Engineer: The target is ribosome-recycling factor from Actinomycetes: MASIEKALRDSDLGVNPGNDGVVIRVTLPSLTEERRKEYIKVAHHKAEDARVSIRNIRRNAKEALDKLSKAGGVGEDEISRAEKELDKVTTDHIDKVDESLKHKEVELLEV

The starting binder is a nanobody: QVQLQESGGGLVQPGGSLRLSCAASGFTDSIDAAGWFRQAPGKEREFVAASSWKGDYTNYADSVKGRFTISTDNAKNTVYLQMNSLNSGDTAVYYCAALSYTRDPSGKDTVSIYWGQGTQVTVSS

The predicted pose of the binder on its target:
């Protein structure tokens, strides 16, 4: 969870530091169509890596909840609520990854 | 055969409205983003508007914000540009563009950007 959000924030911070008058603002107008296609491929690969990581985290958390359920120290209602919250958080983070990808595609189309 | 076909251009008076359509056909994979560009005589092509294919993220050139609206109809594989409050500065050939990303079973990525043939919009008094 946190490492995925950190990577997204670090990418944004790396593009727009506080003294951006001299930053390589990224000559986006100078992109060739081949370079643009390369950036789109990278964006898709990063999005898929993030989705895989999120799914792995969900799988590990569900395994931990299953162990708690079998041990009998936690009620079934509490386990069920935790699973619903896990699914919600997982979906929310996957949606953020997909939204970031859509933004990048639109941004790279417009140059 | 992938094809983008624009329609809806024409002659309109200042302050008038036009709606451009761009029908996409021949795509074997989904479209990821689509947009509109324009080129006036003697000028370089310029960005007008772009949208994610689902329509939940859009962006506009400053010169058209508030006057133009891009939208999509995924069932018809069509993107639209509603142009209101037209002025002479909007006279141009308008081009539709679409971006598609695919990954084949071998893991090879392909990014394609397709362009339509253009439709003329003329705003004259």
């Amino acid at each position: 969870m946190a490492s995925i959000e950190k990577a997204l924030r670090d990418s944004d911070l790396g593009v727009n530091p506080g003294n951006d008058g001299v930053v390589i603002r990224v000559t986006l107008p100078s992109l060739t169509e081949e370079r643009r296609k390369e950036y789109i491929k990278v964006a898709h690969h990063k999005a898929e890596d993030a989705r895989v990581s999120i799914r792995n985290i969900r799988r590990n958390a569900k395994e931990a909840l299953d162990k708690l359920s079998k041990a009998g120290g936690v009620g079934e209602d509490e386990i069920s609520r935790a699973e619903k919250e896990l699914d919600k958080v997982t979906t929310d983070h996957i949606d953020k990854v997909d939204e970031s990808l859509k933004h990048k595609e639109v941004e790279l189309l417009e140059v | 055969q992938v094809q983008l076909q624009e329609s809806g251009g024409g002659l309109v008076q200042p302050g008038g409205s036009l709606r451009l359509s761009c029908a996409a056909s021949g795509f074997t994979d989904s479209i990821d983003a689509a947009g509109w560009f324009r080129q006036a005589p003697g000028k370089e092509r310029e960005f007008v508007a772009a949208s994610s294919w689902k329509g939940d993220y859009t962006n506009y050139a400053d010169s058209v914000k508030g006057r133009f609206t891009i939208s999509t109809d995924n069932a018809k594989n069509t993107v639209y540009l509603q142009m209101n409050s037209l002025n002479s500065g909007d006279t141009a050939v308008y081009y539709c563009a679409a971006l598609s990303y695919t990954r084949d079973p071998s893991g090879k990525d392909t990014v394609s950007i397709y362009w339509g043939q253009g439709t003329q919009v003329t705003v004259s008094s």

Where do they meet?

Analyst: On two helical stretches of the target. One, from Glu33 to His45, presents Lys37, Ile40 and Lys41 to the binder's CDR3. The other, from Glu99 to Glu110, mixes charged residues with hydrophobic Val106 and Leu109, and meets all three CDRs and some framework. Every structure and binding effect here is a computed prediction rather than a measurement. Numbering is sequential along each chain, not an antibody scheme, and each variant is compared with the baseline, the best design so far.

Engineer: Binder Gly35 in CDR1 grazes target Leu109. Binder Asp109 in CDR3 rests against target Lys41 and His45, hydrogen-bonding to both, to Lys41 through backbone. Would G35N with D109N likely compromise the binder's hold?

Analyst: Yes, the predicted hold weakens, and no reliable bound arrangement emerges. Losing a negative charge beside Lys41 could matter, as could adding a side chain at position 35, but the effects aren't separable here.

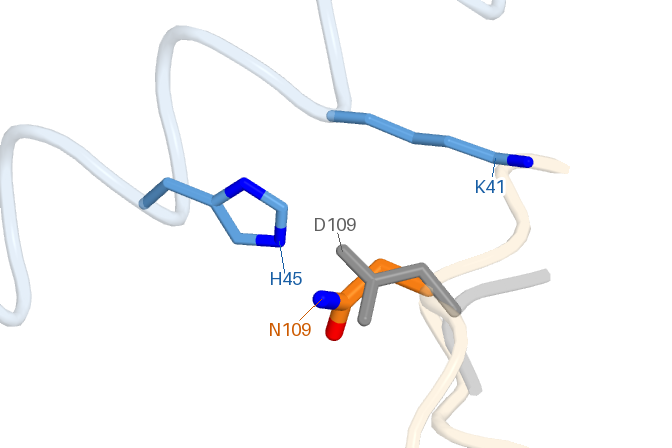
D109N overlaid on the baseline pose near Lys41 and His45, with the old side chain gray, the new one orange and target residues blue. Only one of the repeated predictions is pictured each time, with dashes for its possible hydrogen bonds; the discussion ignores those that don't recur across predictions.

Engineer: In CDR3, Tyr101 lies against target Lys41 and His44, while Arg103 just brushes target His45. Would you expect Y101I with R103Y to help the binder engage?

Analyst: No, the pair should hinder engagement. The binder's placement becomes uncertain, so I can't describe new contacts. Tyr101 has more contact to lose, though either mutation could be responsible.

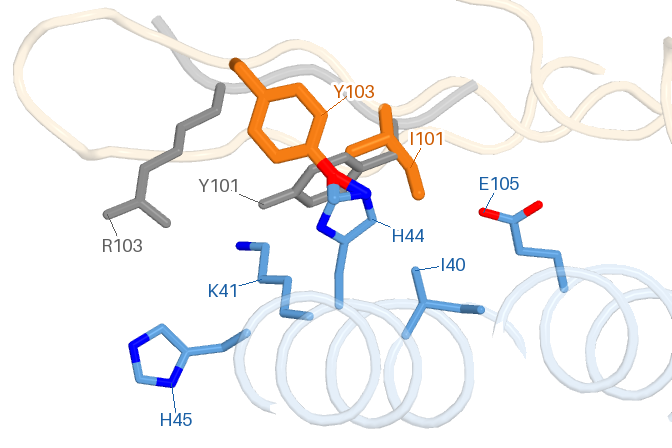
Y101I and R103Y, with target Lys41, His44 and His45.

Engineer: Y101W keeps an aromatic ring where tyrosine meets target Lys41 and His44. Is it harmful or helpful to the complex?

Analyst: Harmful, by the prediction. There is no dependable structure to inspect, but aromatic character alone seems insufficient. Tyrosine's size or its hydroxyl may matter.

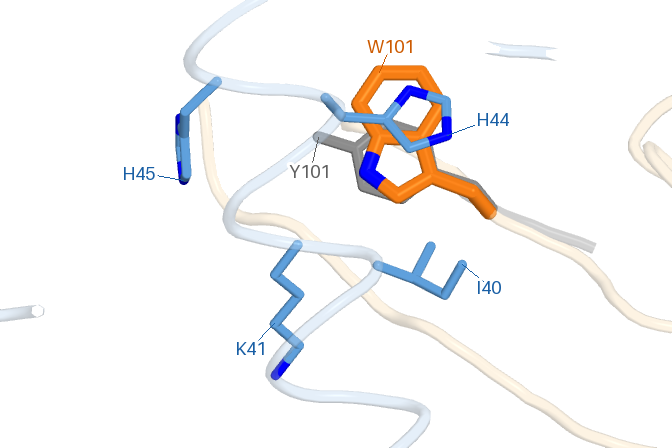
Y101W beside target Ile40, Lys41, His44 and His45.

Engineer: Tyr57 in CDR2 leans on target His103 and Val106. With Y57S, is binding tightened or loosened?

Analyst: Seemingly neither, as modelled. Serine only skims target Lys102, His103 and Val106, which suggests the ring contributes little net benefit in this design. The baseline keeps tyrosine.

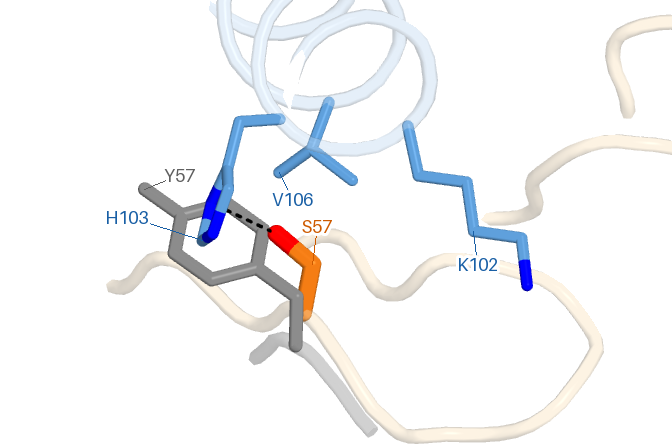
Y57S beside target Lys102, His103 and Val106.

Engineer: Y101N puts a small amide in place of the binder's ring against target Lys41 and His44. Does it help or hurt?

Analyst: It hurts predicted binding and leaves the docking unresolved. Asparagine is polar, like the hydroxyl, but probably can't replace the ring's broad surface.

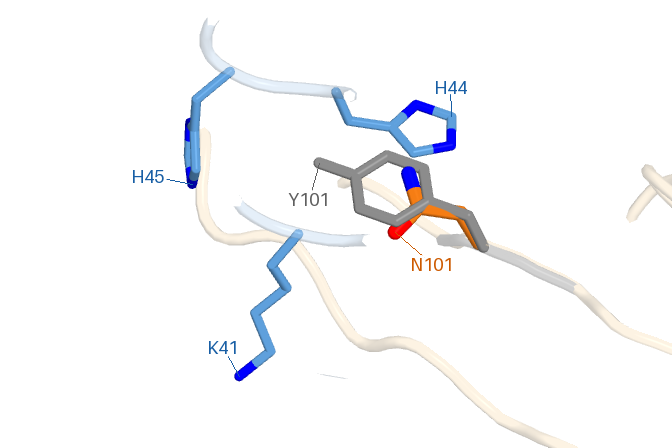
Y101N near target Lys41, His44 and His45.

Engineer: Asp56 in CDR2 forms a salt bridge with target Lys102, and binder Asp109 sits on target Lys41 and His45. Would D56N with D109N likely compromise the hold?

Analyst: Yes, a weaker hold is expected, with no trustworthy geometry. Both mutations roughly preserve shape while removing charge near a lysine, so lost attraction is plausible, though I can't apportion it.

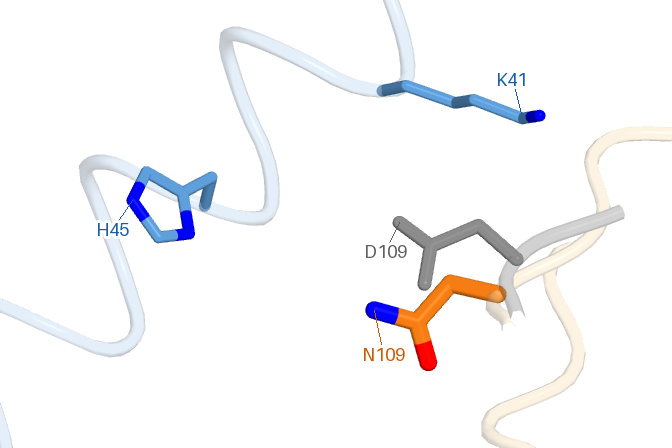
D109N with target Lys41 and His45.

Engineer: Ser52 in CDR2 touches target Lys102, and Leu99 in CDR3 nestles against target Ile40, Glu105 and Leu109. Would you expect S52D with L99F to help engagement?

Analyst: No, they should hinder it severely, and the predicted binder finds no clear seat. Phenylalanine might crowd the spot where the helices meet, or aspartate might be costly to bury.

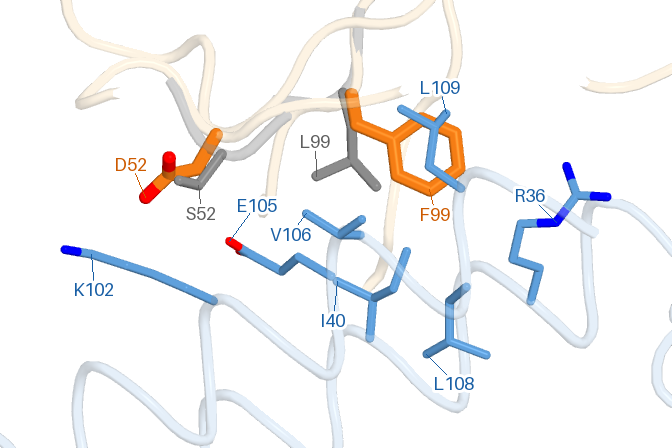
L99F and S52D overlaid on the baseline pose, with target Ile40, Lys102, Glu105 and Leu109.

Engineer: Val111 in CDR3 fits against target Lys37, Ile40 and Lys41. Is V111Y harmful or helpful?

Analyst: It is predicted to be harmful. The new contacts can't be established, but a compact valine may suit the space between the isoleucine and the lysine stems better than a long ring.

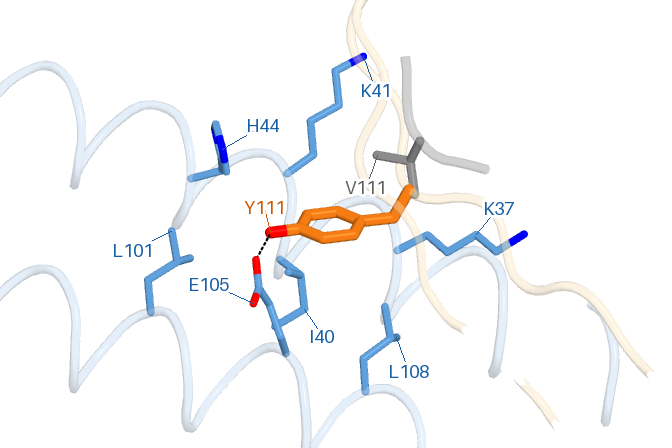
V111Y among target Lys37, Ile40, Lys41 and His44.

Engineer: With D109F, replacing the binder aspartate that hydrogen-bonds to target Lys41 and His45, is binding tightened or loosened?

Analyst: Greatly loosened in the prediction, with no convincing complex. This single mutation shows that the position is sensitive, probably because phenylalanine adds bulk while offering neither charge nor a side-chain hydrogen bond.

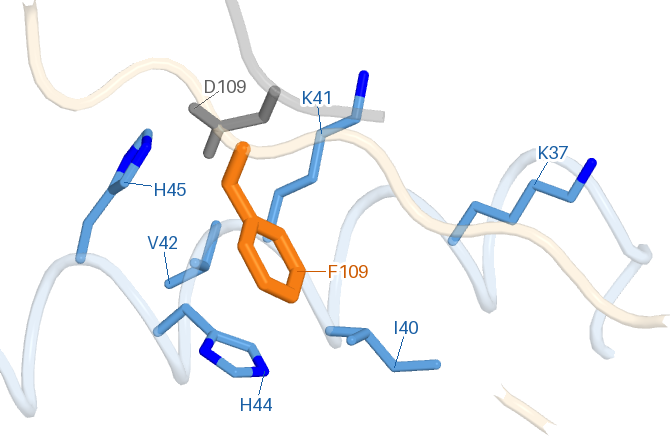
D109F overlaid on the baseline pose, near target Lys41, His44 and His45.

Engineer: Back at the binder valine touching target Lys37, Ile40 and Lys41, does V111W help or hurt?

Analyst: It hurts computed binding badly. No settled arrangement shows why, but tryptophan is larger than tyrosine and fares worse, which fits a limit on space.

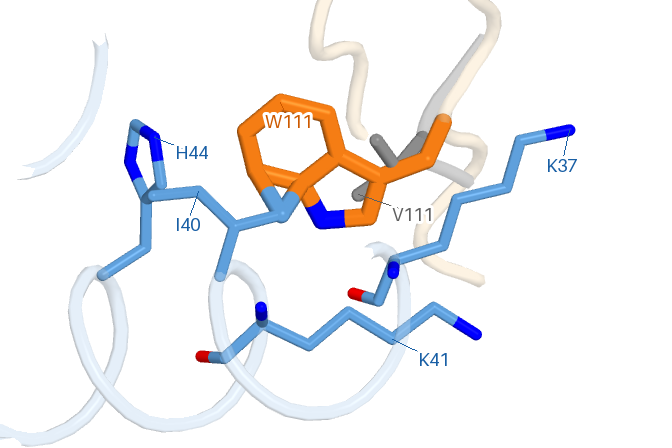
V111W among target Lys37, Ile40, Lys41 and His44.

Engineer: Binder Gly35 makes only glancing contact with target Leu109. Would G35M likely compromise the hold?

Analyst: Yes, the predicted loss is large, and the binder can't be placed with confidence. Glycine may leave room for the target's leucine or for the binder's own neighboring side chains.

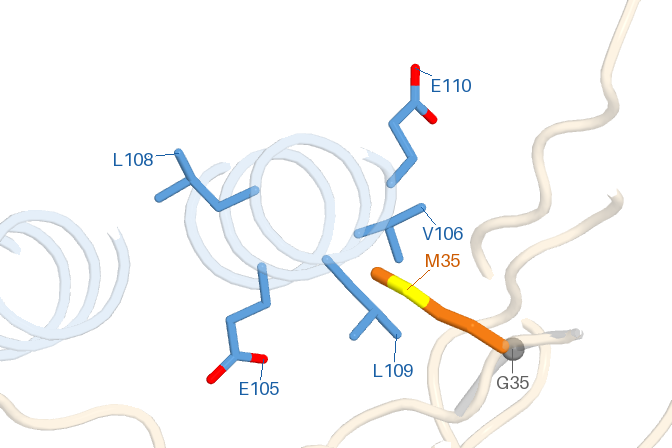
G35M overlaid on the baseline pose, near target Val106, Leu109 and Glu110.

Engineer: Would you expect Y101I alone to help, replacing the binder tyrosine against target Lys41 and His44?

Analyst: No, it should hinder engagement, and its modelled contacts are unreliable. Isoleucine, asparagine and tryptophan all fall short, suggesting that tyrosine's particular shape and polarity suit this surface.

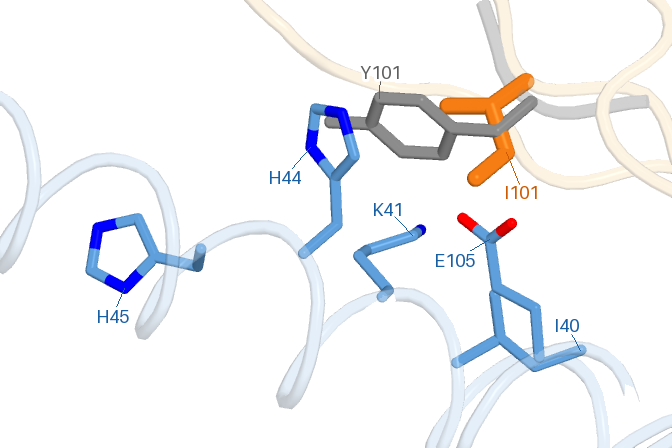
Y101I near target Ile40, Lys41, His44 and His45.

Engineer: D56E lengthens the binder acid paired with target Lys102, and D109L replaces the one against target Lys41 and His45. Is that harmful or helpful?

Analyst: Harmful, as computed, with no well-defined docking. Leucine can't reproduce aspartate's polar contacts, and glutamate may misalign the salt bridge; either could contribute. The starting design is still the baseline.

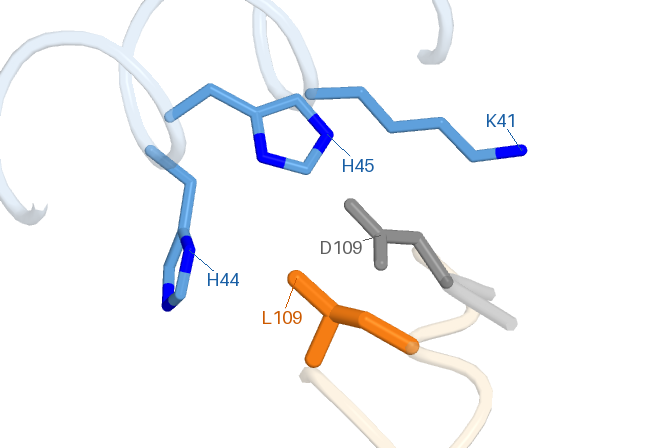
D109L beside target Lys41, His44 and His45.

Engineer: In CDR3, Leu99 contacts target Ile40, Glu105 and Leu109, while Ser112 scarcely reaches target Lys37. With L99Q and S112E, is binding tightened or loosened?

Analyst: Tightened, by the look of the prediction, and this variant becomes the baseline. Gln99 stays against Ile40 and Leu109 and hydrogen-bonds to the backbone of Glu105. Glu112 forms a salt bridge with Lys37, and binder Ala33 now meets target Val106. Adding polar partners while keeping hydrophobic contact probably explains the gain, though neither mutation can take sole credit.

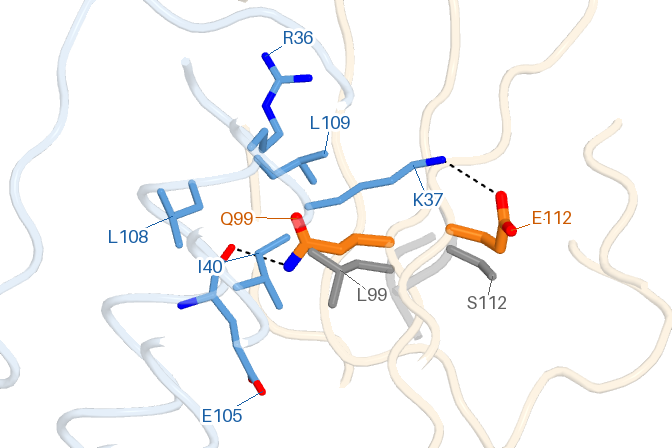
L99Q and S112E, with target Lys37, Ile40, Glu105 and Leu109.

Engineer: Asn59 in CDR2 hydrogen-bonds to target Glu110. Does N59R help or hurt?

Analyst: It helps predicted binding and joins the baseline. Arg59 makes a salt bridge with Glu110 and lies along target Val106 and Glu107, while binder Tyr57 gains a hydrogen bond to Glu107. A long, positive side chain seems well suited to this acidic end of the helix.

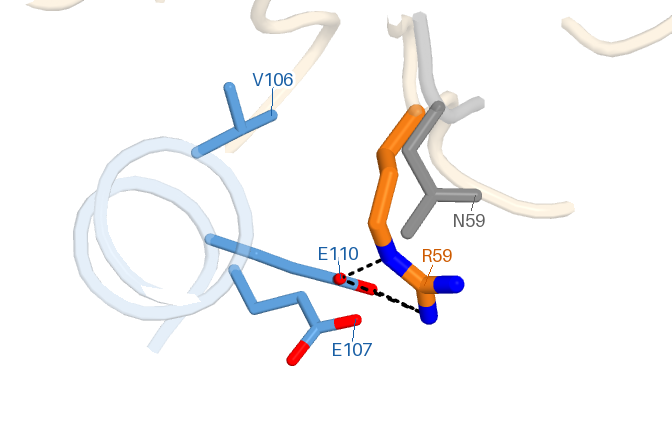
N59R beside target Val106, Glu107 and Glu110.

Engineer: Binder Asp56 pairs with target Lys102 but also sits near the like-charged target Glu99. Binder Tyr57 contacts target His103, Val106 and Glu107. Would D56T with Y57K likely compromise the hold?

Analyst: Yes, severely, according to the prediction, and no credible bound structure remains. Giving up the salt bridge and the tyrosine's contacts together may be too costly. Serine is tolerated at position 57 in the starting design, but there the Glu107 bond is absent, so I can't blame D56T alone.

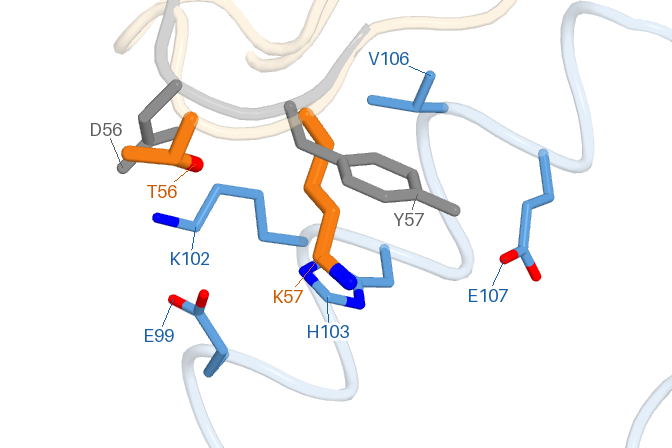
Y57K and D56T overlaid on the baseline pose, with target Glu99, Lys102, His103, Val106 and Glu107.

Engineer: Ala33 in CDR1 touches target Val106, and binder Val111 still meets target Lys37, Ile40 and Lys41. Would you expect A33G with V111D to help engagement?

Analyst: No, they should hinder it greatly, and the modelled placement is unclear. Despite the nearby lysines, aspartate may pay heavily for shedding water against Ile40. Glycine could also make CDR1 floppier. Neither is kept.

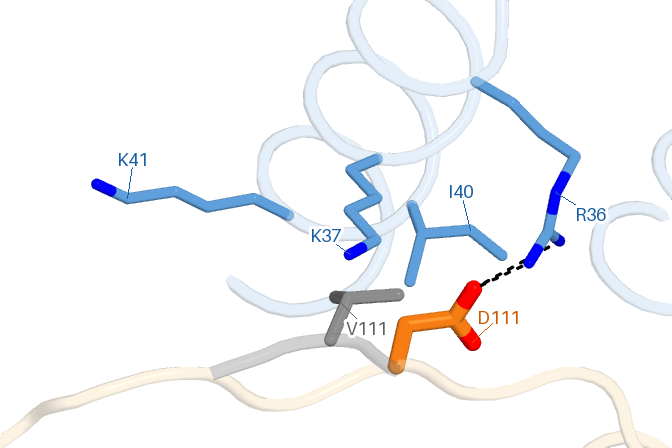
V111D among target Arg36, Lys37, Ile40 and Lys41.

Engineer: Asp32 in CDR1 sits against target Glu105, acid beside acid, and Lys54 in CDR2 has no consistent target contact in this baseline. Is D32R with K54S harmful or helpful?

Analyst: Helpful, as predicted, so both are carried forward. Arg32 forms a salt bridge with Glu105, and Ser54 hydrogen-bonds to target Lys102. Binder Phe47 gains contact with target Leu109, and binder Asp109 recovers its backbone hydrogen bond to target Lys41. In exchange, binder Ala33 leaves target Val106, and binder Gln99 loses its bond to the Glu105 backbone. Turning repulsion into attraction is a likely benefit, but the serine may contribute too.

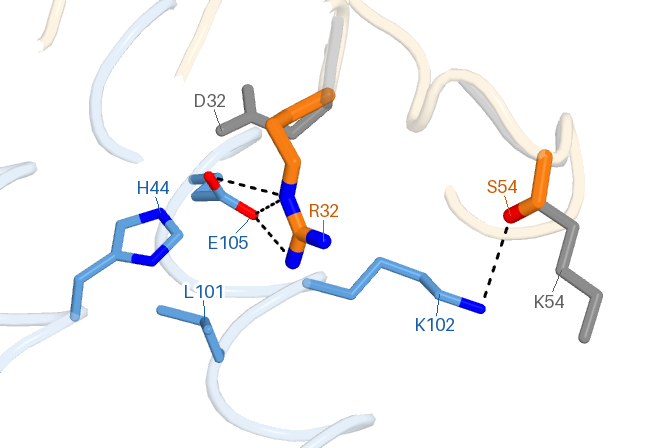
D32R and K54S, with target Lys102 and Glu105.

Engineer: Which design is best overall?

Analyst: The one carrying D32R, K54S, N59R, L99Q and S112E. Its predicted binding is far better than the starting design's, and its interface is modelled with confidence. Its sequence is: QVQLQESGGGLVQPGGSLRLSCAASGFTDSIRAAGWFRQAPGKEREFVAASSWSGDYTRYADSVKGRFTISTDNAKNTVYLQMNSLNSGDTAVYYCAAQSYTRDPSGKDTVEIYWGQGTQVTVSS

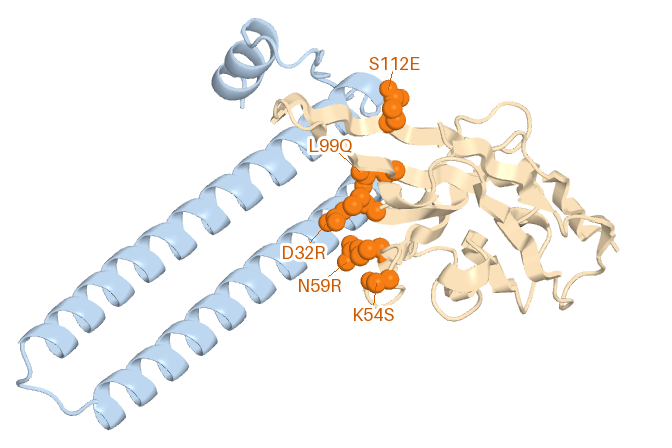
The whole final complex, with the target pale blue, the binder pale orange and side chains that differ from the start as orange spheres.

Engineer: So what does this target want from a binder?

Analyst: The predictions favor complementary charges around a closely fitted hydrophobic patch. Binder Arg32 and Arg59 answer target Glu105 and Glu110, while binder Asp56 and Glu112 answer target Lys102 and Lys37. Neutral polar side chains add hydrogen bonds: binder Ser54 to target Lys102, and binder Gln99, which covers target Ile40 and Leu109, to Glu105 in the final model. Of the retained mutations, only N59R is assessed alone.

They also favor keeping the binder's compact Val111 against target Ile40, its Tyr101 against target His44, its Asp109 beside target Lys41 and His45, and its glycine at position 35. They argue against large rings at binder position 111, added bulk at 35, replacing Tyr101 and removing the acid at 109.